The nanobody covers a patch of sulfur reduction protein DsrE, from the Terrabacteria group, where strands, short helices and a connecting loop meet. The surface mixes acidic, basic and uncharged side chains, and the binder reaches it with all three CDR loops and part of its framework. The structures and binding outcomes described here are computed predictions, with no measurement behind them.

Target sequence, possibly one domain of the protein: MKTLTMFLTTTPYAYENTHTAIQLARAALDKGYAVNLFASADGVHNFSRDQNPKGLPHASKEFAELMARGLRVELCGTCLNFRGIGADDFLPGAEPSSMKRLFGLMKLSDVFITLGS

Starting nanobody: QVQLVESGGGLVQAGGSLRLSCAASGSISSIYEIGWYRQAPGKQREVVATSVGPDLFLYADSVKGRFTISRDNDKNTVDLQMNNLKPEDTADYYCRARDTSGEYPPADYWGQGTQVTVSS

Folding the sequences together gives this model.
């Protein structure tokens, strides 16, 4: 089984990176990849609960559907802490994580893609 | 390969305090997250407080300021000090650890749980 890991650092609704991450994750899952997404910096906001994006595709809903299909989501714990985001303020199934874990994902992955500013 | 044993649950009146302890054994040096989750009857399991590193602690909003998680790597324990307890804190409390040796999926370990009941 091949593994794709995406490193997402940009907020939803202000950048195209969220849409790119969603489409890459969907395509990779369709091909039978193990798919990881590590969110850091402002990228953690893609996974906040209760988003209301009037007139735009709903990022957290799309990610929730992909997570039900096996997308694994890890959020930089330091980035959550700096932003005052509590352990229960993001989508169920997303897990707080660390830079040590990100380095492990980089070593493990067949494909590693950065989606940042 | 990692075993987790919870203790310290019980019955307590609202406004009281309780200290939960999770003793970990086995290959725990690579654990990057260890923390406390809870499940009330008829509800989904939810995070309470977790340690994502030796100095990084995250809390659910409902417990911030009331609960304190502490981690002692020498004793291989993770404790949850629960103060100013409320009836809505009534749940089974579970210790959880995730091994982050870079493997996919990471190994995920749960304890058997300890019951906390807060009477009004």
């Amino acid at each position: 089984m091949k593994t794709l890991t995406m490193f997402l650092t940009t907020t939803p609704y202000a950048y195209e990176n969220t849409h790119t991450a969603i489409q890459l994750a969907r395509a990779a899952l369709d091909k039978g990849y193990a798919v990881n997404l590590f969110a850091s910096a402002d990228g953690v906001h893609n996974f906040s609960r209760d988003q209301n994006p009037k007139g735009l595709p709903h990022a957290s809903k799309e990610f929730a559907e992909l997570m039900a299909r096996g997308l694994r989501v890890e959020l930089c714990g330091t980035c959550l802490n700096f932003r005052g985001i509590g352990a229960d303020d993001f989508l169920p199934g997303a897990e707080p994580s660390s830079m040590k874990r990100l380095f492990g994902l980089m070593k493990l992955s067949d494909v590693f893609i950065t989606l940042g500013s | 390969q990692v075993q987790l044993v919870e203790s310290g649950g019980g019955l307590v009146q609202a406004g009281g305090s309780l200290r939960l302890s999770c003793a970990a054994s086995g290959s725990i040096s690579s654990i990057y997250e260890i923390g406390w989750y809870r499940q009330a009857p008829g509800k989904q399991r939810e995070v309470v407080a977790t340690s994502v590193g030796p100095d990084l602690f995250l809390y659910a909003d409902s417990v911030k300021g009331r609960f304190t998680i502490s981690r002692d790597n020498d004793k291989n324990t993770v404790d949850l000090q629960m103060n100013n307890l409320k009836p809505e804190d009534t749940a089974d409390y579970y210790c959880r650890a995730r091994d982050t040796s870079g493997e996919y999926p990471p190994a995920d370990y749960w304890g058997q749980g300890t019951q906390v009941t807060v009477s009004s």

Residues are numbered sequentially along each chain rather than by an antibody scheme. Every swap is made in the binder, on the working design, which is the best design so far and the basis for each comparison.

Trial 1 combines Arg96Ser and Pro106Tyr in CDR3. Arg96 forms a salt bridge with target Glu95, and Pro106 rests against target Arg72. What this variant is predicted to do to binding is reduce it sharply. It has no reliable bound pose. Losing the charge pair is a plausible cause, but the larger residue at 106 could also be responsible.

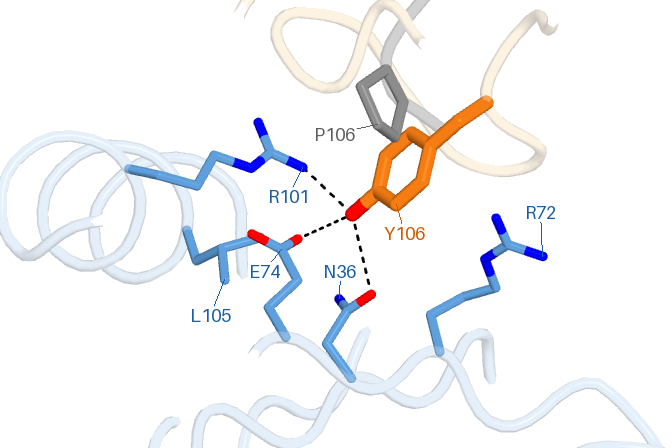
Pro106Tyr near target Asn36, Arg72, Glu74 and Arg101, with the old side chain in gray, the new one in orange and target residues in blue. Throughout, dashed lines are the polar contacts of just the one model drawn; a bond that most other predictions lack is treated as absent in the text.

Trial 2 makes Phe57Trp and Leu58Phe in CDR2. Phe57 only grazes target Asn81, while Leu58 nestles among target Asn81, Ala87 and Pro96. What happens to predicted binding is that it drops steeply. No dependable placement on the target emerges. The larger rings may crowd this spot, though their effects cannot be separated.

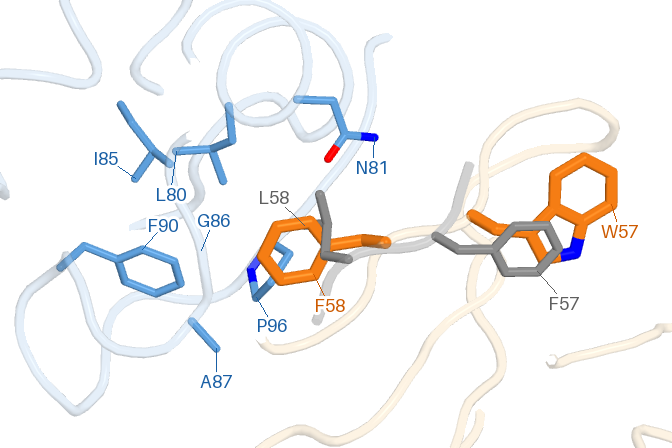
Leu58Phe and Phe57Trp with target Leu80, Asn81, Ala87 and Pro96.

Trial 3 is Leu58Gln alone, changing the leucine that lies against target Asn81, Ala87 and Pro96. Introduced into the binder, it gives a predicted affinity that is severely compromised. The pose is again uncertain. Glutamine is close to leucine in size, so the likely problem is a polar amide in a place suited to hydrocarbon.

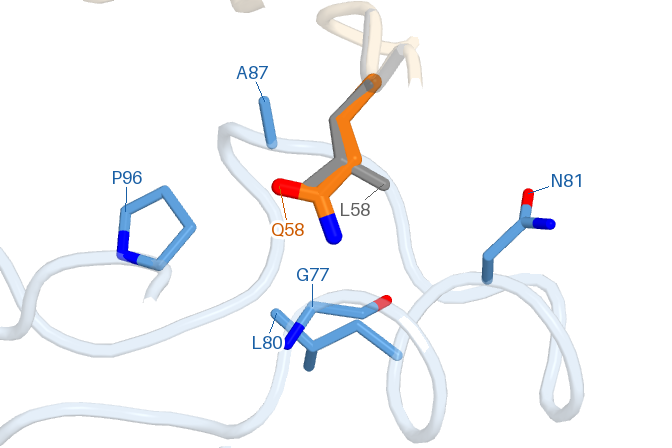
Leu58Gln laid onto the earlier design's pose, near target Asn81, Ala87 and Pro96.

Trial 4 pairs Thr50Ile in CDR2 with Arg96Tyr. Thr50 brushes target Pro96, and Arg96 supplies its salt bridge to target Glu95. What the pair does to modelled binding is weaken it greatly, leaving no trustworthy pose. As in trial 1, the charge at binder position 96 is gone, which suggests it matters, but a second swap again shares the suspicion.

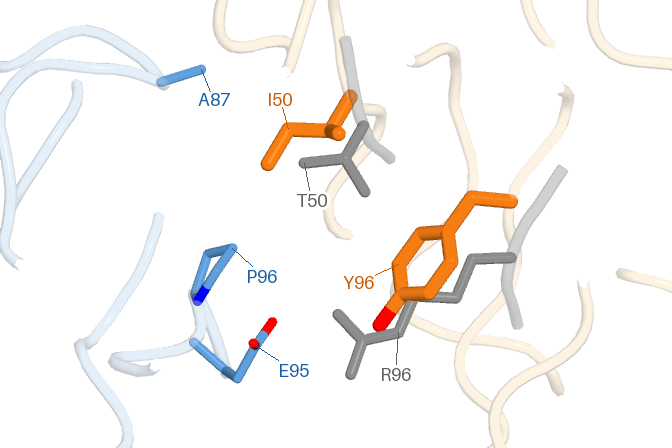
Thr50Ile and Arg96Tyr with target Ala87, Glu95 and Pro96.

Trial 5 makes Tyr32Asn in CDR1 and Tyr59Phe in CDR2. Tyr32 leans on target Ser97, and Tyr59 forms a backbone-to-backbone hydrogen bond with target Ala87. With these swaps, predicted binding goes far down. The binder cannot be placed with confidence. Phenylalanine can make the same backbone bond, so losing the ring at 32 is the likelier cause, although it is not tested alone.

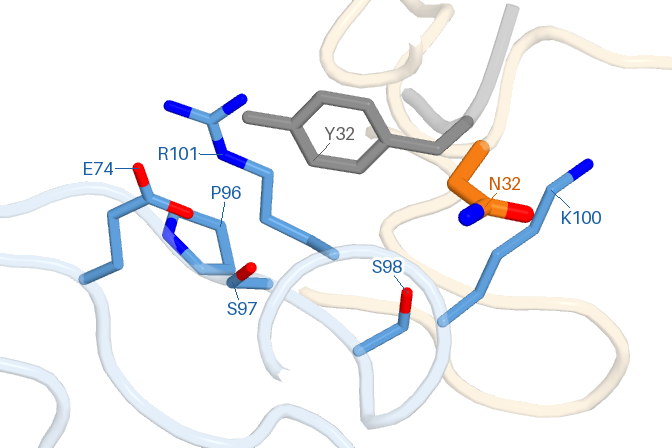
Tyr32Asn laid onto the earlier design's pose, near target Pro96, Ser97 and Ser98.

Trial 6 combines Leu58Pro and Pro106Glu. Leu58 sits against target Asn81, Ala87 and Pro96, and Pro106 against target Arg72. Together the swaps give an expected affinity that is badly compromised, with no convincing pose. Proline shortens the side chain and constrains the backbone next to the binder's hydrogen bond with target Ala87. That might be enough, whatever the glutamate contributes.

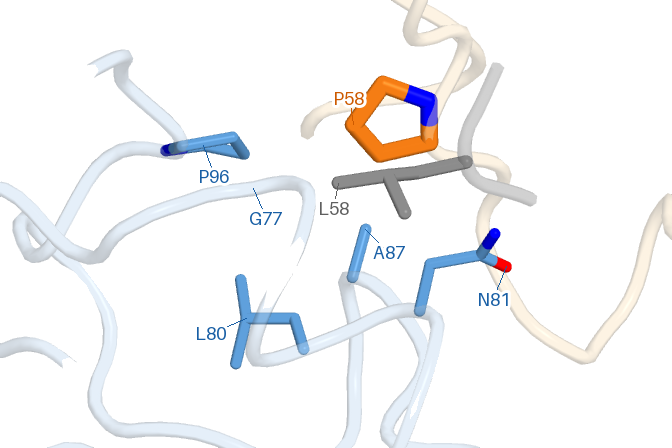
Leu58Pro with target Leu80, Asn81, Ala87 and Pro96.

Trial 7 is Glu33Thr in CDR1, where the glutamate lies close to the like charge of target Glu95. What this variant is predicted to do to binding is improve it, and it becomes the working design. Thr33 only skims target Pro96. Binder Tyr32 gains contact with target Ser98, while binder Arg98 loses its hydrogen bond to the backbone of target Pro96. With so little new contact, relief of charge repulsion is the likely benefit.

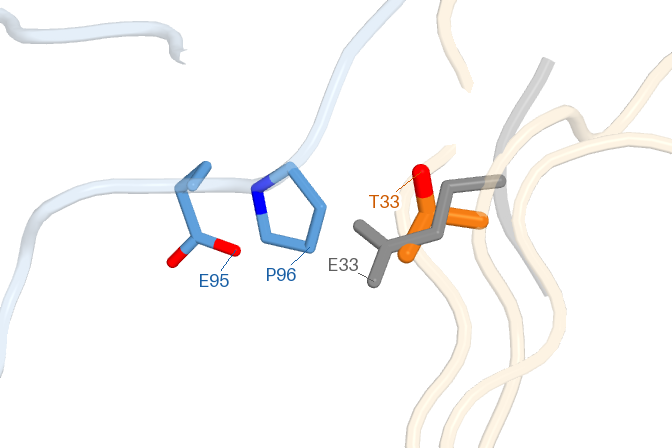
Glu33Thr beside target Glu95 and Pro96.

Trial 8 makes Tyr104Asp and Pro106Arg in CDR3. In the working design, Tyr104 hydrogen-bonds to target Asn36 and lies against it and target Arg72, Arg101, Leu105 and Leu108. Pro106 now just brushes target Arg101. What happens to computed binding is that it goes down. Asp104 holds no steady contact, and Arg106 brings a positive charge close to target Arg72. Either the lost ring or the repulsion could explain the decline.

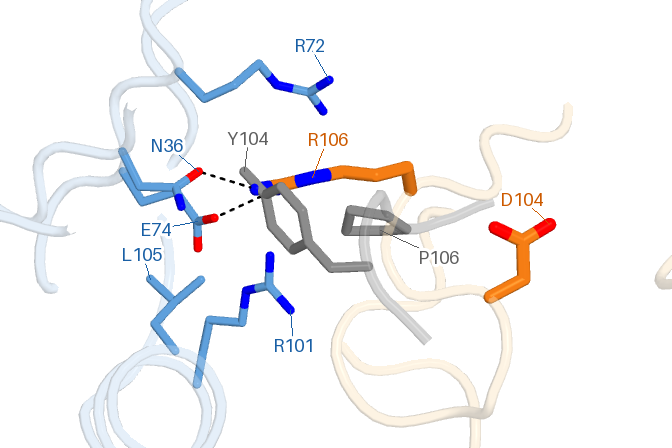
Tyr104Asp and Pro106Arg near target Asn36, Arg72 and Arg101, with the old binder laid onto the new pose.

Trial 9 introduces Leu56Trp and Phe57Trp in CDR2. Leu56 touches target Gly77 and Asn81, and Phe57 has only glancing contact with that asparagine. The two swaps give a predicted affinity that is reduced. Trp56 lies on target Thr78, Asn81 and Phe82, and the backbone of Trp57 hydrogen-bonds to target Asn81. Other contacts form as well, but binder Val52 leaves target Pro96. The added bulk may shift the loop, though the contacts do not clearly explain the loss.

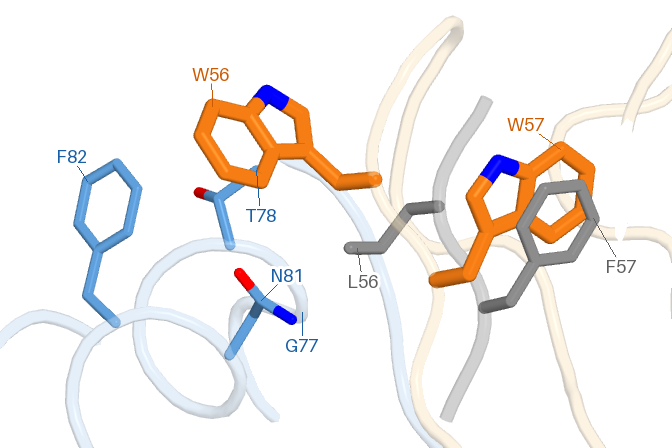
Leu56Trp and Phe57Trp with target Gly77, Thr78, Asn81 and Phe82.

Trial 10 is Leu58Lys, replacing the leucine held among target Asn81, Ala87 and Pro96. What it does to predicted binding is cut it drastically, and no reliable pose remains. Although target Asp88 and Asp89 are nearby, this spot seems to need nonpolar packing, and burying a charge in it would be costly.

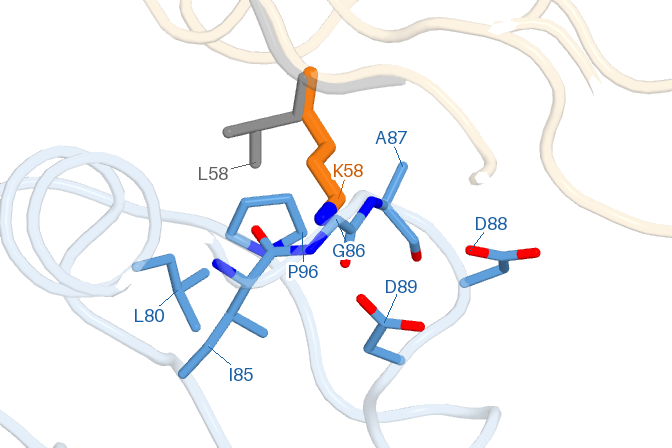
Leu58Lys laid onto the earlier design's pose, near target Ala87, Asp88, Asp89 and Pro96.

Trial 11 is Tyr59Leu, at the residue whose backbone bonds to that of target Ala87. What happens to predicted binding is that it stays put, and the swap is not kept. Leu59 makes the same hydrogen bond, which presumably explains why the side chain matters little. This adds to the suspicion on Tyr32Asn in trial 5.

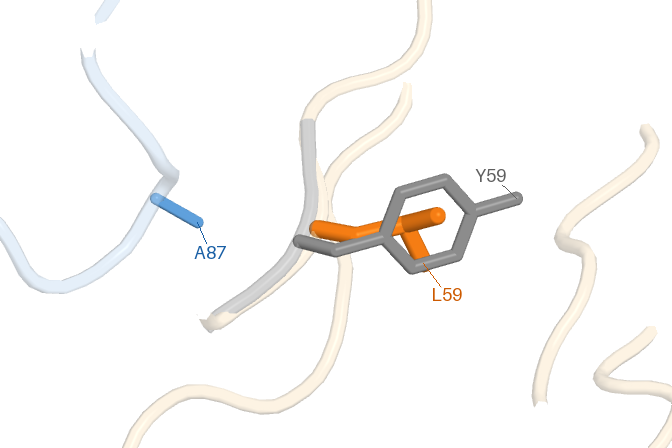
Tyr59Leu beside target Ala87.

Trial 12 is Val52Asn in CDR2, where the valine rests on target Pro96 and Ser97. Introduced into the binder, it gives a modelled affinity that is conserved, and the working design keeps valine. Asn52 retains the contact with target Pro96 but not Ser97, and binder Tyr32 now also reaches that proline. The position appears to tolerate a polar group of modest size.

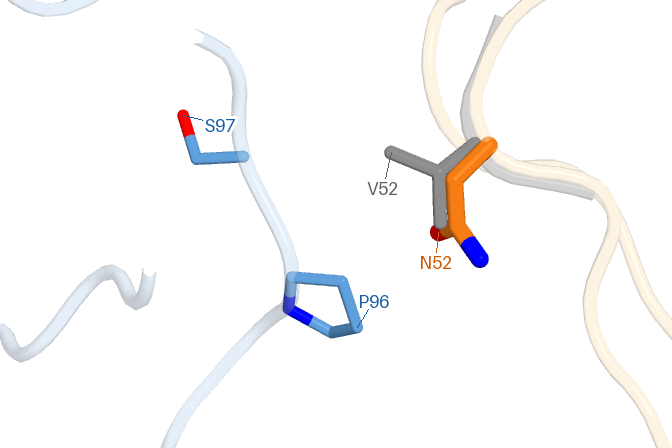
Val52Asn with target Pro96 and Ser97.

Trial 13 is Arg98Lys in CDR3. The arginine lies along target Glu95 and forms a salt bridge with it. What this variant is expected to do to binding is essentially nothing, so Arg98 stays. Lys98 still touches the glutamate, without the salt bridge. That particular bridge seems dispensable, at least while a positive charge remains nearby.

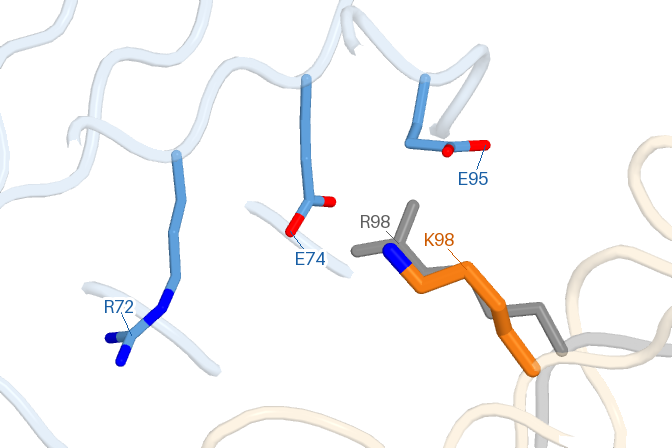
Arg98Lys with target Arg72, Glu74 and Glu95.

Trial 14 combines Thr100Tyr and Pro106Ile in CDR3. Thr100 rests against target Arg101, which Pro106 only grazes. With this pair, predicted binding goes up, and both swaps join Glu33Thr in the working design. Tyr100 lies against target Glu74 and Arg101, hydrogen-bonds to the backbone of target Pro96, and uses its own backbone to bond to target Arg101. Ile106 remains peripheral. Elsewhere, binder Leu56, Leu58 and Glu103 gain contact with target Thr78, Leu80 and Leu108 respectively, while binder Tyr32 leaves target Ser98. The contacts point to the tyrosine's reach and hydrogen bonding, but neither swap is tested alone.

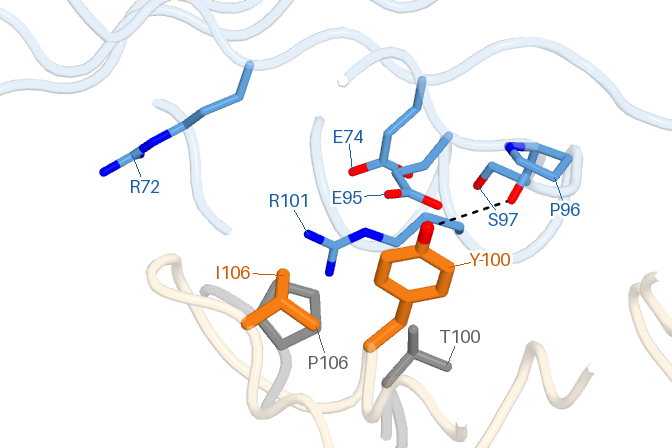
Thr100Tyr and Pro106Ile with target Glu74, Pro96, Ser97 and Arg101.

Trial 15 is Leu56Thr, at a CDR2 leucine that now touches target Gly77, Thr78 and Asn81. The swap gives a predicted affinity that is improved, and it is carried into the working design. Thr56 stays against target Gly77 and Asn81 and hydrogen-bonds to target Thr78. Binder Ser30 gains a hydrogen bond to target Lys100, binder Ile31 meets target Arg101, and binder Val52 reaches target Gly77. A small hydroxyl side chain probably suits this polar helix surface and lets the loops settle closer, consistent with the weaker prediction for the tryptophan pair in trial 9.

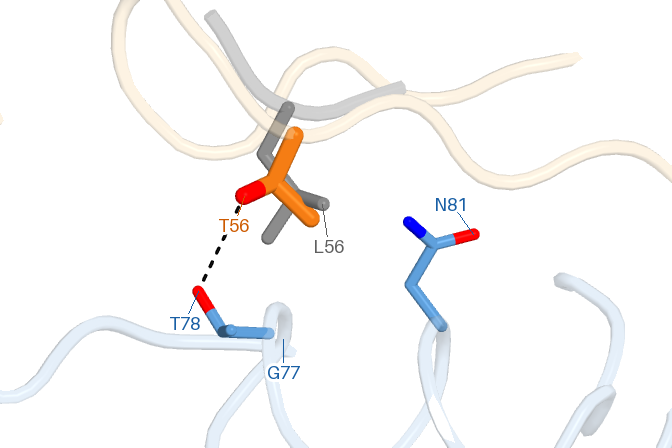
Leu56Thr with target Gly77, Thr78 and Asn81.

Trial 16 is Gly102Tyr in CDR3, where the glycine's backbone hydrogen-bonds to target Arg101. What the variant does to computed binding is reduce it. Tyr102 rests on target Gly104, and the backbone bond disappears. Binder Tyr32 and Ile106 pick up contacts, but binder Ser30 and Ile31 lose their hold on target Lys100 and Arg101. Glycine may permit a loop shape that a bulky residue cannot keep.

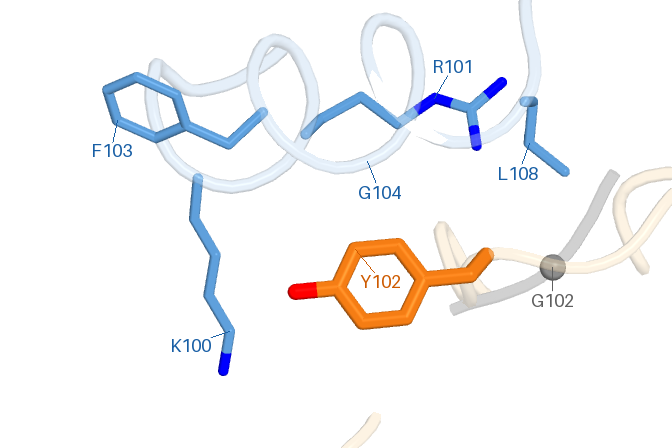
Gly102Tyr with target Lys100, Arg101 and Gly104.

Trial 17 is Leu58Asn. The leucine now sits among target Leu80, Asn81, Ala87 and Pro96. What happens to predicted binding is that it falls a long way. Asn58 hydrogen-bonds to target Asn81 and the backbone of target Gly77, and the backbone of binder Phe57 also bonds to target Asn81. However, the leucine's packing is gone, and binder Ile31, Val52 and Thr56 each lose contact with part of the target. New hydrogen bonds apparently cannot replace a well-fitted nonpolar side chain here.

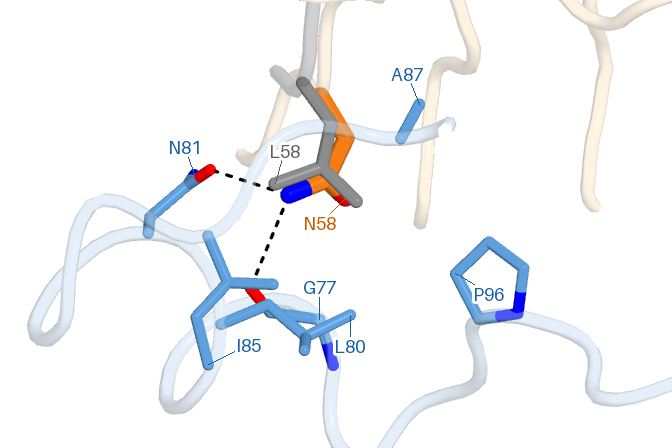
Leu58Asn with target Gly77, Leu80, Asn81, Ala87 and Pro96.

Trial 18 is Val52Trp, replacing a valine that now touches target Gly77, Pro96, Ser97 and Ser98. Introduced into the binder, it gives an expected affinity that is heavily compromised. Trp52 touches the same residues, and the backbone of binder Phe57 bonds to target Asn81. Yet binder Ser30, Ile31 and Thr56 lose contact with target Lys100, Arg101 and Gly77 respectively. Since asparagine is tolerated here, size is the probable issue, with the large ring propping its neighbors away from the target.

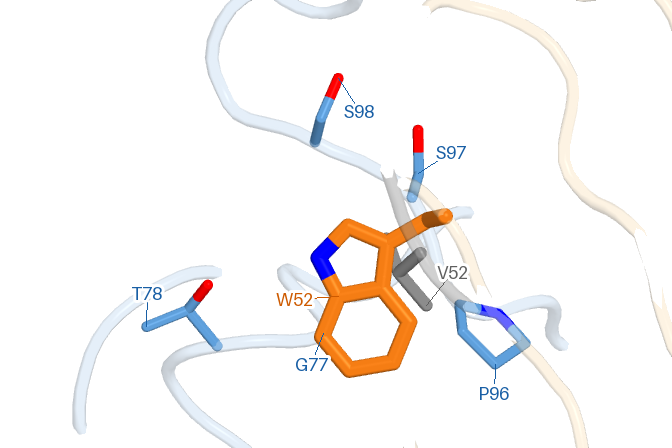
Val52Trp with target Gly77, Pro96, Ser97 and Ser98.

Trial 19 is Tyr104Trp in CDR3. The tyrosine now lies on target Asn36 and Arg72 and hydrogen-bonds to target Glu74. What this variant is predicted to do to binding is weaken it. Trp104 keeps the hydrogen bond and lies against target Arg72 and Glu74, but leaves target Asn36. Binder Arg96 loses its salt bridge to target Glu95, and binder Val52 comes off target Gly77. The wider ring may disturb how the binder sits.

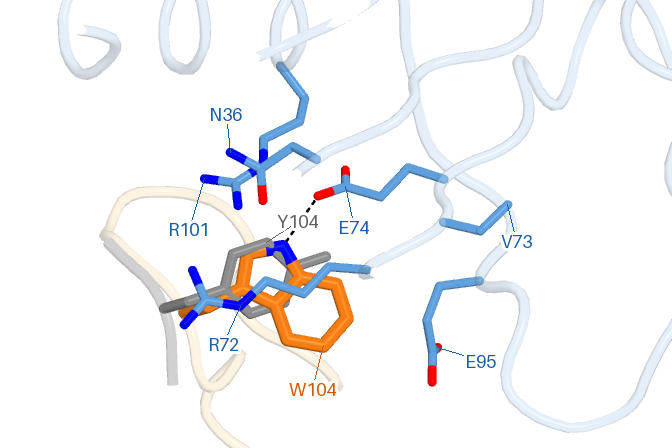
Tyr104Trp with target Asn36, Arg72, Glu74 and Glu95.

The best design overall is the one from trial 15, carrying Glu33Thr, Leu56Thr, Thr100Tyr and Pro106Ile. Its predicted binding is far better than that of the starting nanobody, and its interface is modelled with confidence.

Final sequence: QVQLVESGGGLVQAGGSLRLSCAASGSISSIYTIGWYRQAPGKQREVVATSVGPDTFLYADSVKGRFTISRDNDKNTVDLQMNNLKPEDTADYYCRARDYSGEYPIADYWGQGTQVTVSS

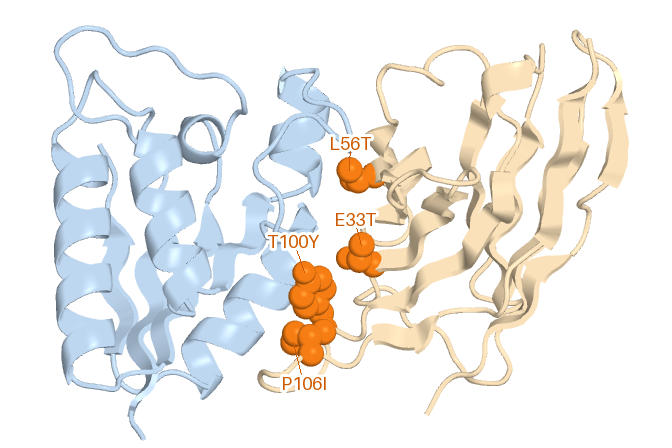
The whole final complex, with the target in pale blue, the binder in pale orange and side chains that differ from the start as orange spheres.

Against this target, the predictions most clearly favor leucine at binder position 58, among target Leu80, Asn81, Ala87 and Pro96. Every replacement tried there fares far worse, including the polar and charged ones tested alone. Nearby, they favor a compact residue at 52 and threonine at 56 to bond with target Thr78, and they count against bulky rings in this part of CDR2. Position 59 contributes through its backbone and accepts leucine as well as tyrosine.

Facing target Glu95, the predictions favor a neutral residue at binder position 33 and support keeping Arg96, though that arginine, like Tyr32, is only changed alongside another residue. Arginine and lysine both serve at 98. Elsewhere in CDR3, they favor Tyr100, introduced together with Ile106, between target Glu74 and Arg101, glycine at 102 for its backbone bond to target Arg101, and tyrosine at 104 against target Asn36, Arg72 and Glu74. The things to avoid are an acid beside target Glu95, possibly a positive charge beside target Arg72, and extra bulk that gains a local contact while displacing the neighboring loops.